The target was an HMA domain-containing protein from rosids.

Target sequence: MKQKIVIKVQMNCQKCRTKALKVVASANGVNFLGLEGDDKDKVVVIGDGMDAVKLINCLRKKVGHSDIISLGEVEAK

Starting nanobody, numbered sequentially along the chain: QVQLQESGGGLVQAGGSLRLSCAASGSTDNINNEGWYRQAPGKEREFVAAINIKGSTVYADSVKGRFTISRDNAKNTVYLQMNSLKPEDTAVYYCAVLRLGDDAQQYWGQGTQVTVSS

Predicted complex (target, then binder):
């Protein structure tokens, strides 16, 4: 059973983008991450047992303005 | 610093099967995940499937149950087995690798054409 989270992150530089990707990659339960969108401002995260609230808070603290666009779409309810 | 070589594309009839391969070389020690994207004419590149270094797999809904991603660690090669192919699977398939070194970068192969005829 896997969750999918799409997060729009304000990351206007390569260092900001690297930091965002590393924060996501270090989060508990992450299986896959990648960049989507024409502006490469969306991080797609897929994993098991992820804490979306903890993840978004970590991104906001360490990287910048971040909003969850979509979450929980592959999880059975 | 990661070089990706795709192979296995081609022309196949609907209902048929193809197996794509993506061999990775270069700086492969910081790879977080590997996968496949595809782009049909006039459409955006879309995610198809990925596998991480722990062996977990994820699939787009449009291919779930028909495609299987796997990895041969000894060969640094990722495979996409595509079964029950449909004309809407017609696209250029790109291998992609996310490497988390000093800079995080997503590397792409040159793409391999898959054409499914009815």
């Amino acid at each position: 059973m896997k969750q999918k989270i799409v997060i729009k992150v304000q990351m206007n530089c390569q260092k900001c983008r690297t930091k965002a990707l590393k924060v996501v990659a270090s989060a508990n339960g992450v299986n896959f991450l990648g960049l989507e969108g024409d502006d490469k401002d969306k991080v797609v995260v897929i994993g098991d047992g992820m804490d979306a609230v903890k993840l978004i808070n970590c991104l906001r603290k360490k990287v910048g303005h971040s909003d969850i666009i979509s979450l929980g779409e592959v999880e059975a309810k | 610093q990661v070089q990706l070589q795709e192979s296995g594309g081609g022309l196949v009839q609907a209902g048929g099967s193809l197996r794509l391969s993506c061999a990775a070389s270069g700086s492969t020690d910081n790879i977080n995940n590997e996968g496949w994207y595809r782009q049909a004419p006039g459409k955006e590149r879309e995610f198809v499937a990925a596998i991480n270094i722990k062996g977990s797999t994820v699939y787009a809904d449009s291919v779930k149950g028909r495609f299987t991603i796997s990895r041969d660690n000894a060969k640094n090669t990722v495979y996409l087995q595509m079964n029950s192919l449909k004309p809407e699977d017609t696209a250029v398939y790109y291998c992609a690798v996310l490497r988390l070194g000093d800079d995080a970068q997503q590397y792409w192969g040159q793409g391999t054409q898959v054409t499914v005829s009815s």

All structures and binding effects below are model predictions, and experiments might show otherwise.

In the first round, the Asn33Leu + Asp103Trp variant was predicted to bind worse than the starting design. Asn33 in CDR1 had packed against target Phe32 and hydrogen-bonded to the backbone of target Leu33, while Asp103 in CDR3 had only grazed target Gln14 and Thr18. The variant could not be placed reliably. A lost polar group or the bulky tryptophan may have been responsible.

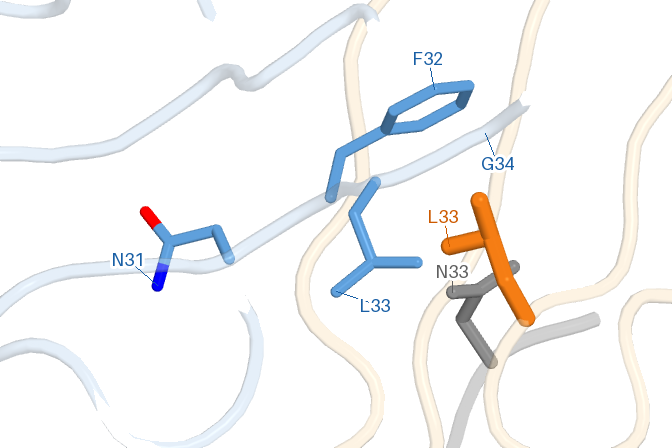
Asn33Leu near target Asn31, Phe32 and Leu33, with the old side chain gray, the new one orange and target residues blue. In every panel, a dashed line is a polar contact in that particular model; the description keeps to bonds found in a majority of the models.

The set Asn33Gln + Val58His + Gln105Glu was computed to outperform the starting design and became the running best. Gln33 preserved both contacts of the asparagine. His58 in CDR2 still lay against target Phe32 and Ile46, though no longer Lys2. Glu105 gave a previously unengaged CDR3 position a salt bridge to target Arg17, and binder Leu98 reached target Leu21. No mutation could be credited individually.

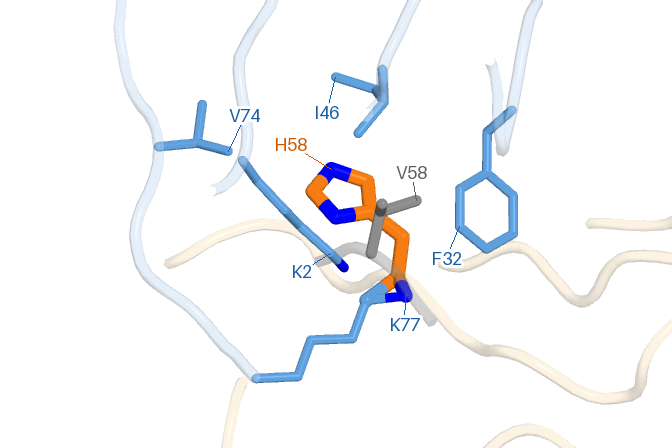
Val58His beside target Lys2, Phe32 and Ile46.

Next came Ser56Gly + Thr57Asp, which greatly improved predicted binding and was carried forward into the running best. Asp57 kept the threonine's backbone hydrogen bond to target Lys2 and added a salt bridge to it. Position 56, also in CDR2, moved from brushing target Phe32 to brushing Asn31. As the pose shifted, binder Asn52 left target Phe32 to pack on Asn31 and hydrogen-bond to the Val30 backbone, and framework Phe47 settled against target Phe32. Binder Leu98 and Ala104 both lost target Leu21. The small, flexible glycine may have let CDR2 seat differently.

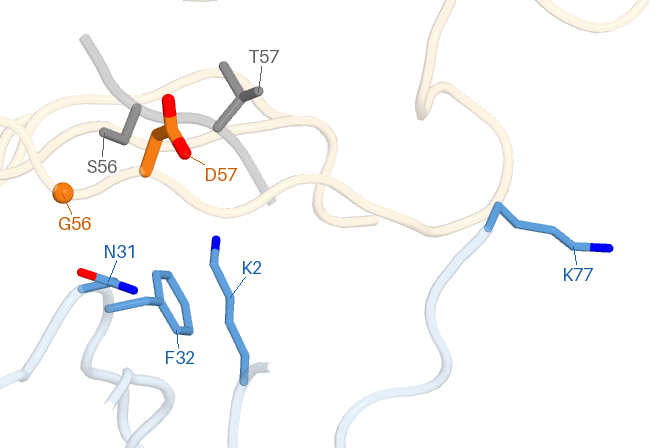
Ser56Gly and Thr57Asp with target Lys2, Asn31 and Phe32.

Model output for Gly56Ser + Asp57Thr + His58Ile indicated severely impaired binding. Thr57 abandoned target Lys2 for a backbone hydrogen bond with Lys77, and Ile58 covered target Phe32, Ile46 and Ala76. Binder Asn52 returned from target Val30 and Asn31 to Phe32, and Phe47 lost its packing. The extra hydrophobic contact at position 58 apparently could not offset undoing the preceding rearrangement.

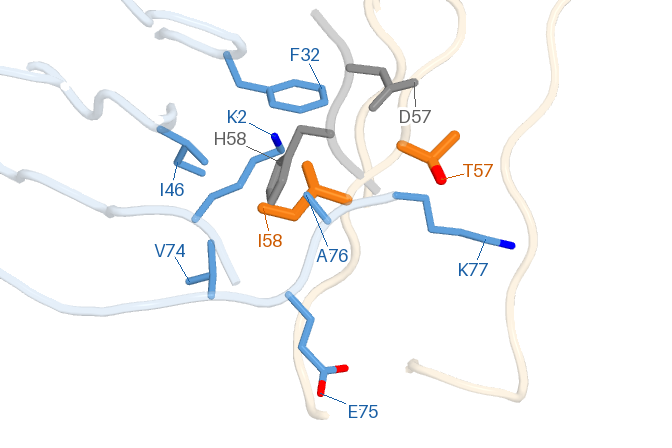
Asp57Thr and His58Ile near target Lys2, Phe32, Ile46, Ala76 and Lys77.

Versus the running best, Ala50Leu + Asp102Glu + Asp103His was predicted to be a much weaker binder, with no dependable pose. Both CDR3 aspartates had been peripheral, whereas Ala50 in CDR2 had sat directly against target Phe32. Leucine may have overfilled that space, although it was not tested alone.

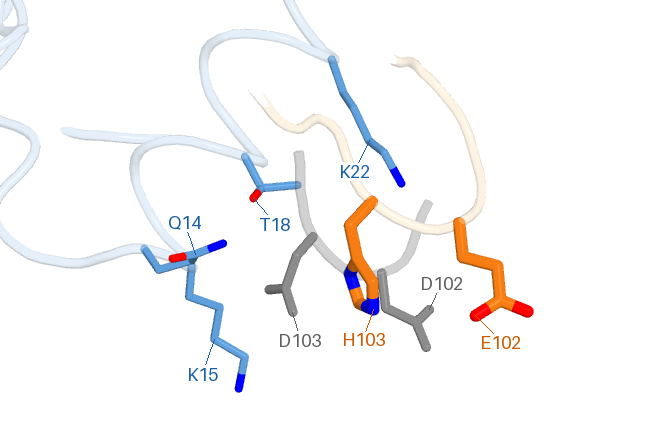
Asp102Glu and Asp103His near target Gln14, Lys15, Thr18 and Lys22.

Swapping in Glu34Met + Lys54Arg left predicted binding about the same, and the running best was retained. Neither residue at CDR1 position 34 engaged the target consistently. Arg54 in CDR2 kept the lysine's hydrogen bond to the backbone of target Ala25 and added one to Ala27. Losses elsewhere may have balanced this gain: the Asp57 salt bridge, Asn52 packing, and a hydrogen bond from framework Lys64 to the backbone of target Glu75.

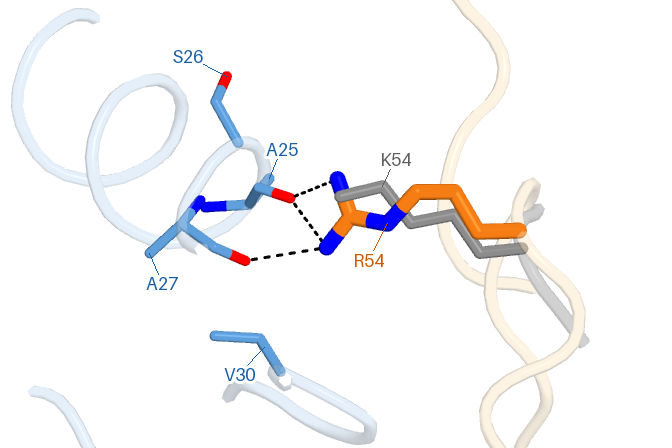
Lys54Arg beside target Ala25, Ser26 and Ala27.

The Gly56Ser + Asp102Ala variant was predicted to bind far worse. Ser56 packed on target Phe32, and Ala102 made a backbone hydrogen bond to target Lys22. However, the pose moved, again separating binder Asn52 from target Val30 and Asn31, and Phe47 from target Phe32. Because Asp57 was still present, this suggested that a side chain at position 56 was enough to disturb CDR2.

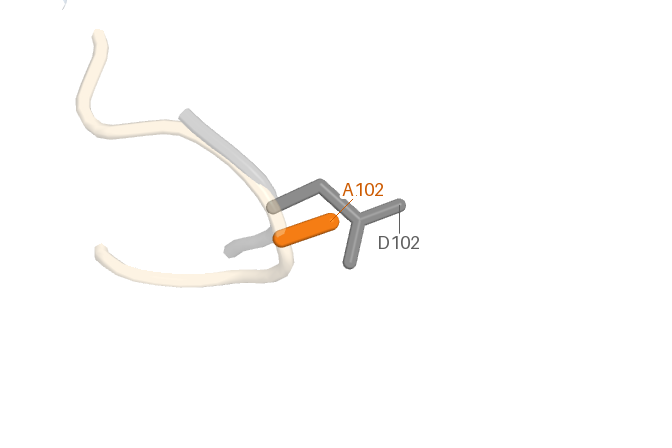
Asp102Ala with the old binder laid onto the new pose, where no target residue was close enough to draw.

The set Asn30His + Gln33Ser + Asn52Tyr fell far below the running best in the predictions and gave no credible placement. Binder Asn30 in CDR1 had made no stable contact, but Gln33 and Asn52 had hydrogen-bonded to the target backbone at Leu33, Val30 and Asn31. A large tyrosine ring was plausibly a poor replacement for the compact amide at position 52.

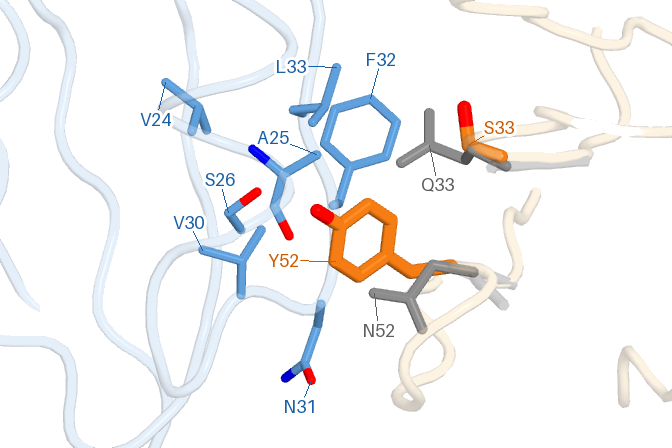
Gln33Ser and Asn52Tyr laid onto the earlier design's pose, near target Val30, Asn31, Phe32 and Leu33.

The following round tested Asn52Arg + Asp57Pro + Asp103Ser, which worsened predicted binding. Arg52 hydrogen-bonded to the backbone of target Ala25 and Val30 and packed broadly, reaching target Leu33. Ser103 remained peripheral. Pro57, which has neither a charge nor a backbone NH, lost both bonds to target Lys2, and binder Lys64 released target Glu75. These losses may have outweighed the arginine's wider reach.

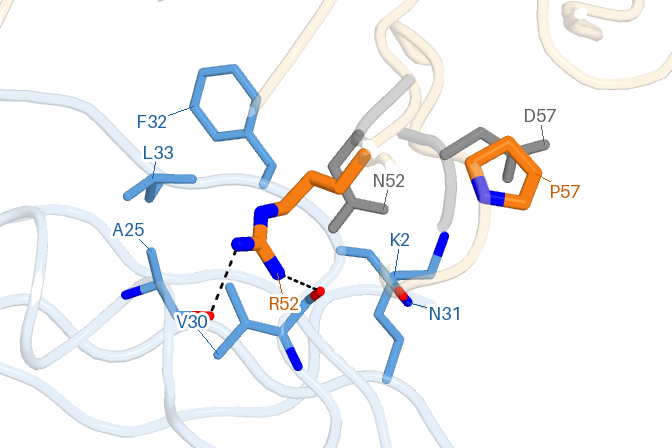
Asn52Arg and Asp57Pro with target Lys2, Ala25, Val30, Asn31 and Leu33.

For Gln33Asn + Gly56Asn + Asp57Thr, the model indicated greatly impaired binding. Asn33 reproduced the glutamine's contacts, and Thr57 kept the backbone bond to target Lys2 without the salt bridge. Asn56 packed on target Phe32, while binder Phe47 lost that ring, Asn52 lost target Val30, and Leu100 lost its packing on target Lys22. The changes around CDR2 resembled those seen with Ser56.

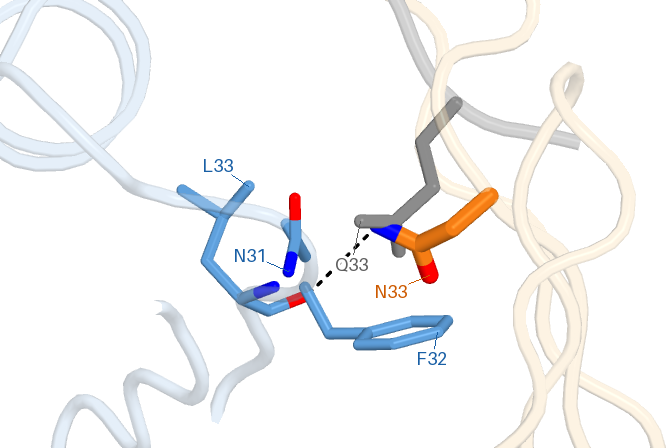
Gln33Asn beside target Asn31, Phe32 and Leu33.

Compared with the running best, Asn32Val + Gly56Ile + His58Asn was expected to bind much more weakly. Val32 lost the faint CDR1 contacts with target Ala25 and Leu33. Asn58 exchanged packing on target Phe32 and Ile46 for a hydrogen bond to Lys2. Ile56 lay against target Asn31, possibly displacing binder Asn52, which lost that packing and its bond to target Val30. Binder Asp57 also lost its backbone bond to target Lys2.

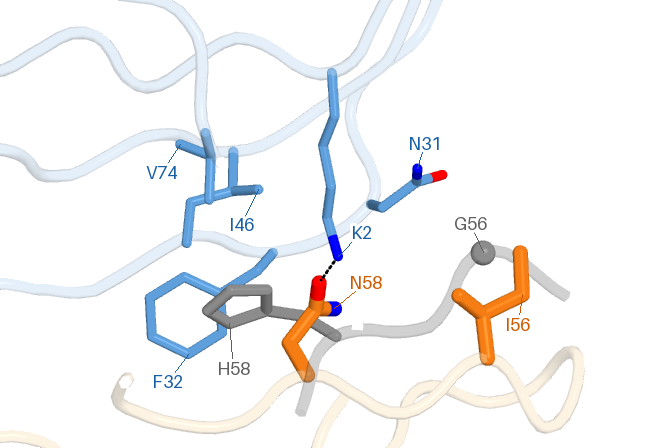
Gly56Ile and His58Asn among target Lys2, Asn31, Phe32 and Ile46.

Introducing Asp57Pro + Leu100Val + Gly101Glu produced a far weaker predicted binder. Pro57 disengaged from the target. In CDR3, the shorter Val100 lost the leucine's packing on target Leu21 and Lys22, while Glu101 merely kept the existing backbone bond to Lys22. The shifted pose broke the bond from Asn52 to target Val30. It also brought like charges together, placing framework Glu44 near target Asp38 and framework Arg45 near target Lys40.

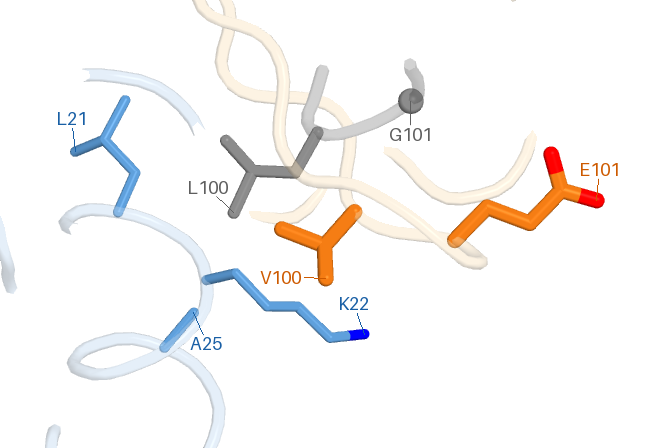
Leu100Val and Gly101Glu beside target Leu21, Lys22 and Ala25.

The Gln33Leu + Gly56Ser + Asp103Tyr variant was computed to bind far worse, and its position on the target was unresolved. As in the first round, leucine removed the hydrogen-bonding amide at position 33 while an aromatic residue entered position 103. The two effects therefore remained inseparable, and the loss of Gly56 added another possible cause.

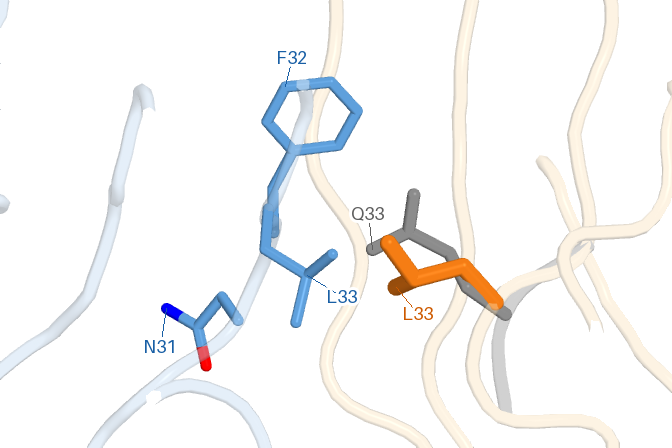
Gln33Leu laid onto the earlier design's pose, near target Asn31, Phe32 and Leu33.

The set Gly56Phe + Leu100Ile + Asp103Gln substantially underperformed the running best in the model and yielded no reliable complex. Phenylalanine added bulk where even serine seemed unwelcome, and the branching of Ile100 may have fitted target Leu21 and Lys22 less well. There were no modelled contacts with which to check either inference.

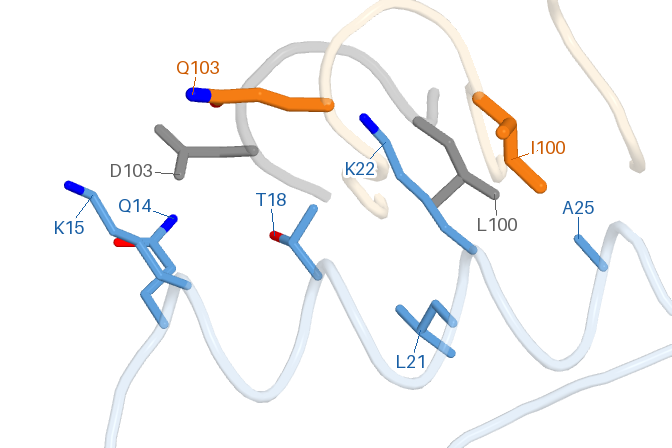
Leu100Ile and Asp103Gln near target Gln14, Thr18, Leu21 and Lys22.

Another round examined Gln33Asp + Leu98Tyr, which sharply worsened predicted binding and left the pose uncertain. Both original residues had met target Leu33, with Gln33 bonding to its backbone and CDR3 Leu98 packing against it. Aspartate would place a charge beside target Phe32 and normally cannot donate a side-chain hydrogen bond, while tyrosine may have been too large.

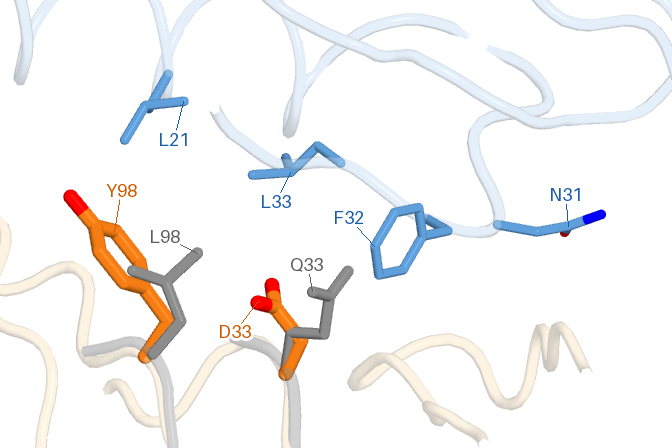
Gln33Asp and Leu98Tyr laid onto the earlier design's pose, near target Leu21, Phe32 and Leu33.

Model output for Asn32Val + Asp57Thr showed essentially unaltered binding, so neither mutation was adopted. Val32 packed on target Ala25, and Thr57 retained the backbone bond to target Lys2. The Lys2 salt bridge and the bond from Lys64 to target Glu75 disappeared, but binder Asp102 and Asp103 gained a backbone hydrogen bond and a salt bridge, respectively, with target Lys15. With Gly56 in place, the charge at position 57 thus appeared dispensable, although these gains may have compensated.

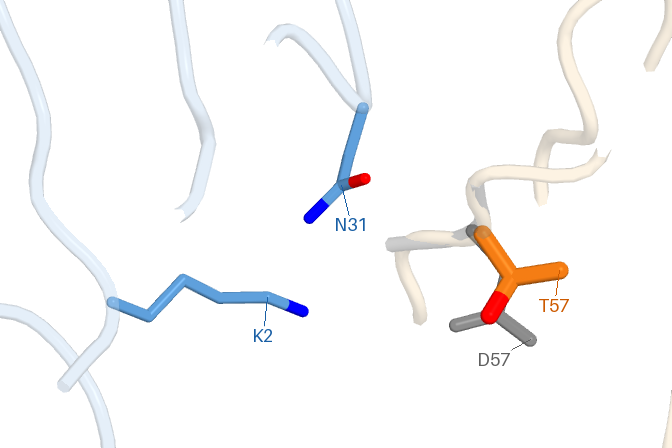
Asp57Thr beside target Lys2 and Asn31.

Against the running best, Gln33Ser + Gly56Ile + Asp103Glu was predicted to be much weaker. Ser33 maintained the contacts with target Phe32 and Leu33, and Glu103 stayed marginal. Ile56 itself scarcely met the target, yet binder Asn52 lost target Val30, Asp57 lost its salt bridge, and Leu100 left target Leu21. New contacts with target Lys77, Lys22 and Leu21 elsewhere on the binder apparently did not compensate.

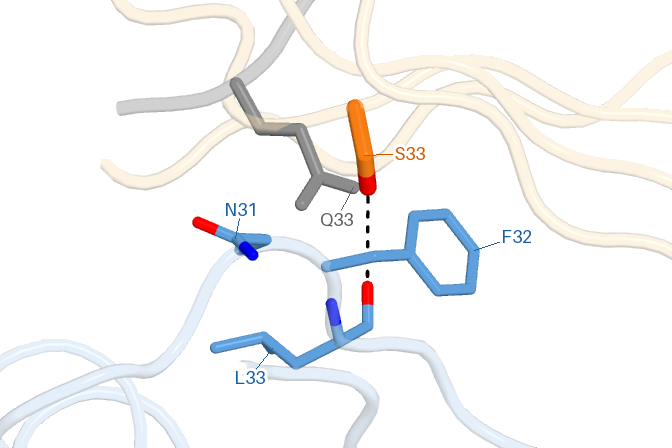
Gln33Ser near target Asn31, Phe32 and Leu33.

Swapping in Gln33Asn + Gly56Ser + His58Thr gave a much weaker predicted binder. Asn33 preserved the local contacts, while Thr58 kept target Ile46, lost Phe32 and hydrogen-bonded to Lys2. In the altered pose, framework Tyr37, Phe47 and Lys64 gained contacts with target Phe32, Ile46 and Glu75, respectively. Binder Asn52 again lost its bond to target Val30 and its packing on Asn31, and the Asp57 salt bridge broke.

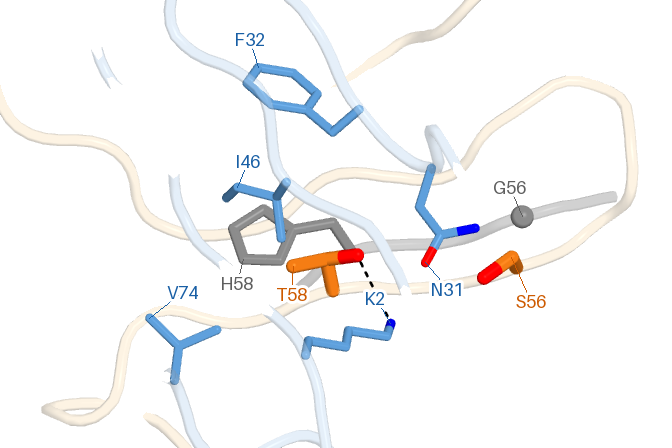
Gly56Ser and His58Thr with target Lys2, Asn31, Phe32 and Ile46.

The best design overall was the one from the third round, carrying Asn33Gln + Ser56Gly + Thr57Asp + Val58His + Gln105Glu. It was predicted to bind far better than the starting design, with moderate confidence in the modelled interface.

Final sequence: QVQLQESGGGLVQAGGSLRLSCAASGSTDNINQEGWYRQAPGKEREFVAAINIKGGDHYADSVKGRFTISRDNAKNTVYLQMNSLKPEDTAVYYCAVLRLGDDAEQYWGQGTQVTVSS

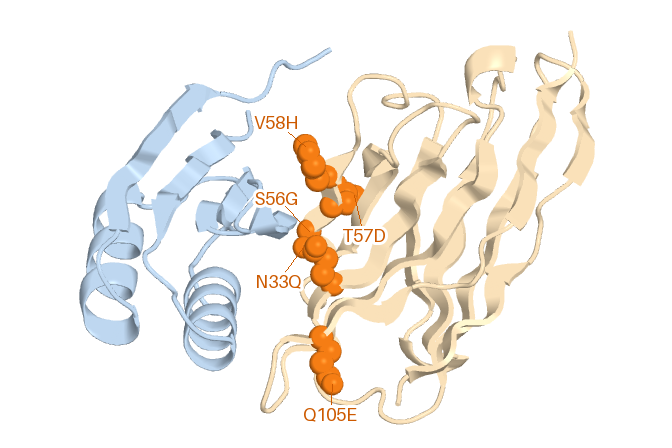
The final complex, with the target pale blue, the binder pale orange and side chains that differ from the start shown as orange spheres.

The predictions favored a binder that surrounded target Phe32 with Gln33, Phe47, a small Ala50 and His58, whose ring also covered target Ile46. They favored polar side chains able to bond to the neighboring target backbone: Gln33 to Leu33, Asn52 to Val30 and Asn31, and Lys54 or Arg54 to Ala25. Glycine at binder position 56 was the most consistent preference. Every replacement, always made alongside other mutations, was predicted to be far worse, and those that could be placed all lost the bond from Asn52 to target Val30. Position 57 suited aspartate or threonine, either of which could make a backbone bond to target Lys2.

In CDR3, the favored design used Leu98 against target Leu33 and Leu100 against the helix residues Leu21 and Lys22. The backbones of binder Gly101 and Ala104 bonded to the same helix at Lys22, Gln14 and Thr18. The predictions argued against any side chain at position 56 and, more tentatively because mutations were combined, against proline at 57, leucine or aspartate at 33, added bulk at 50, 52 or 98, and aromatic residues at 103.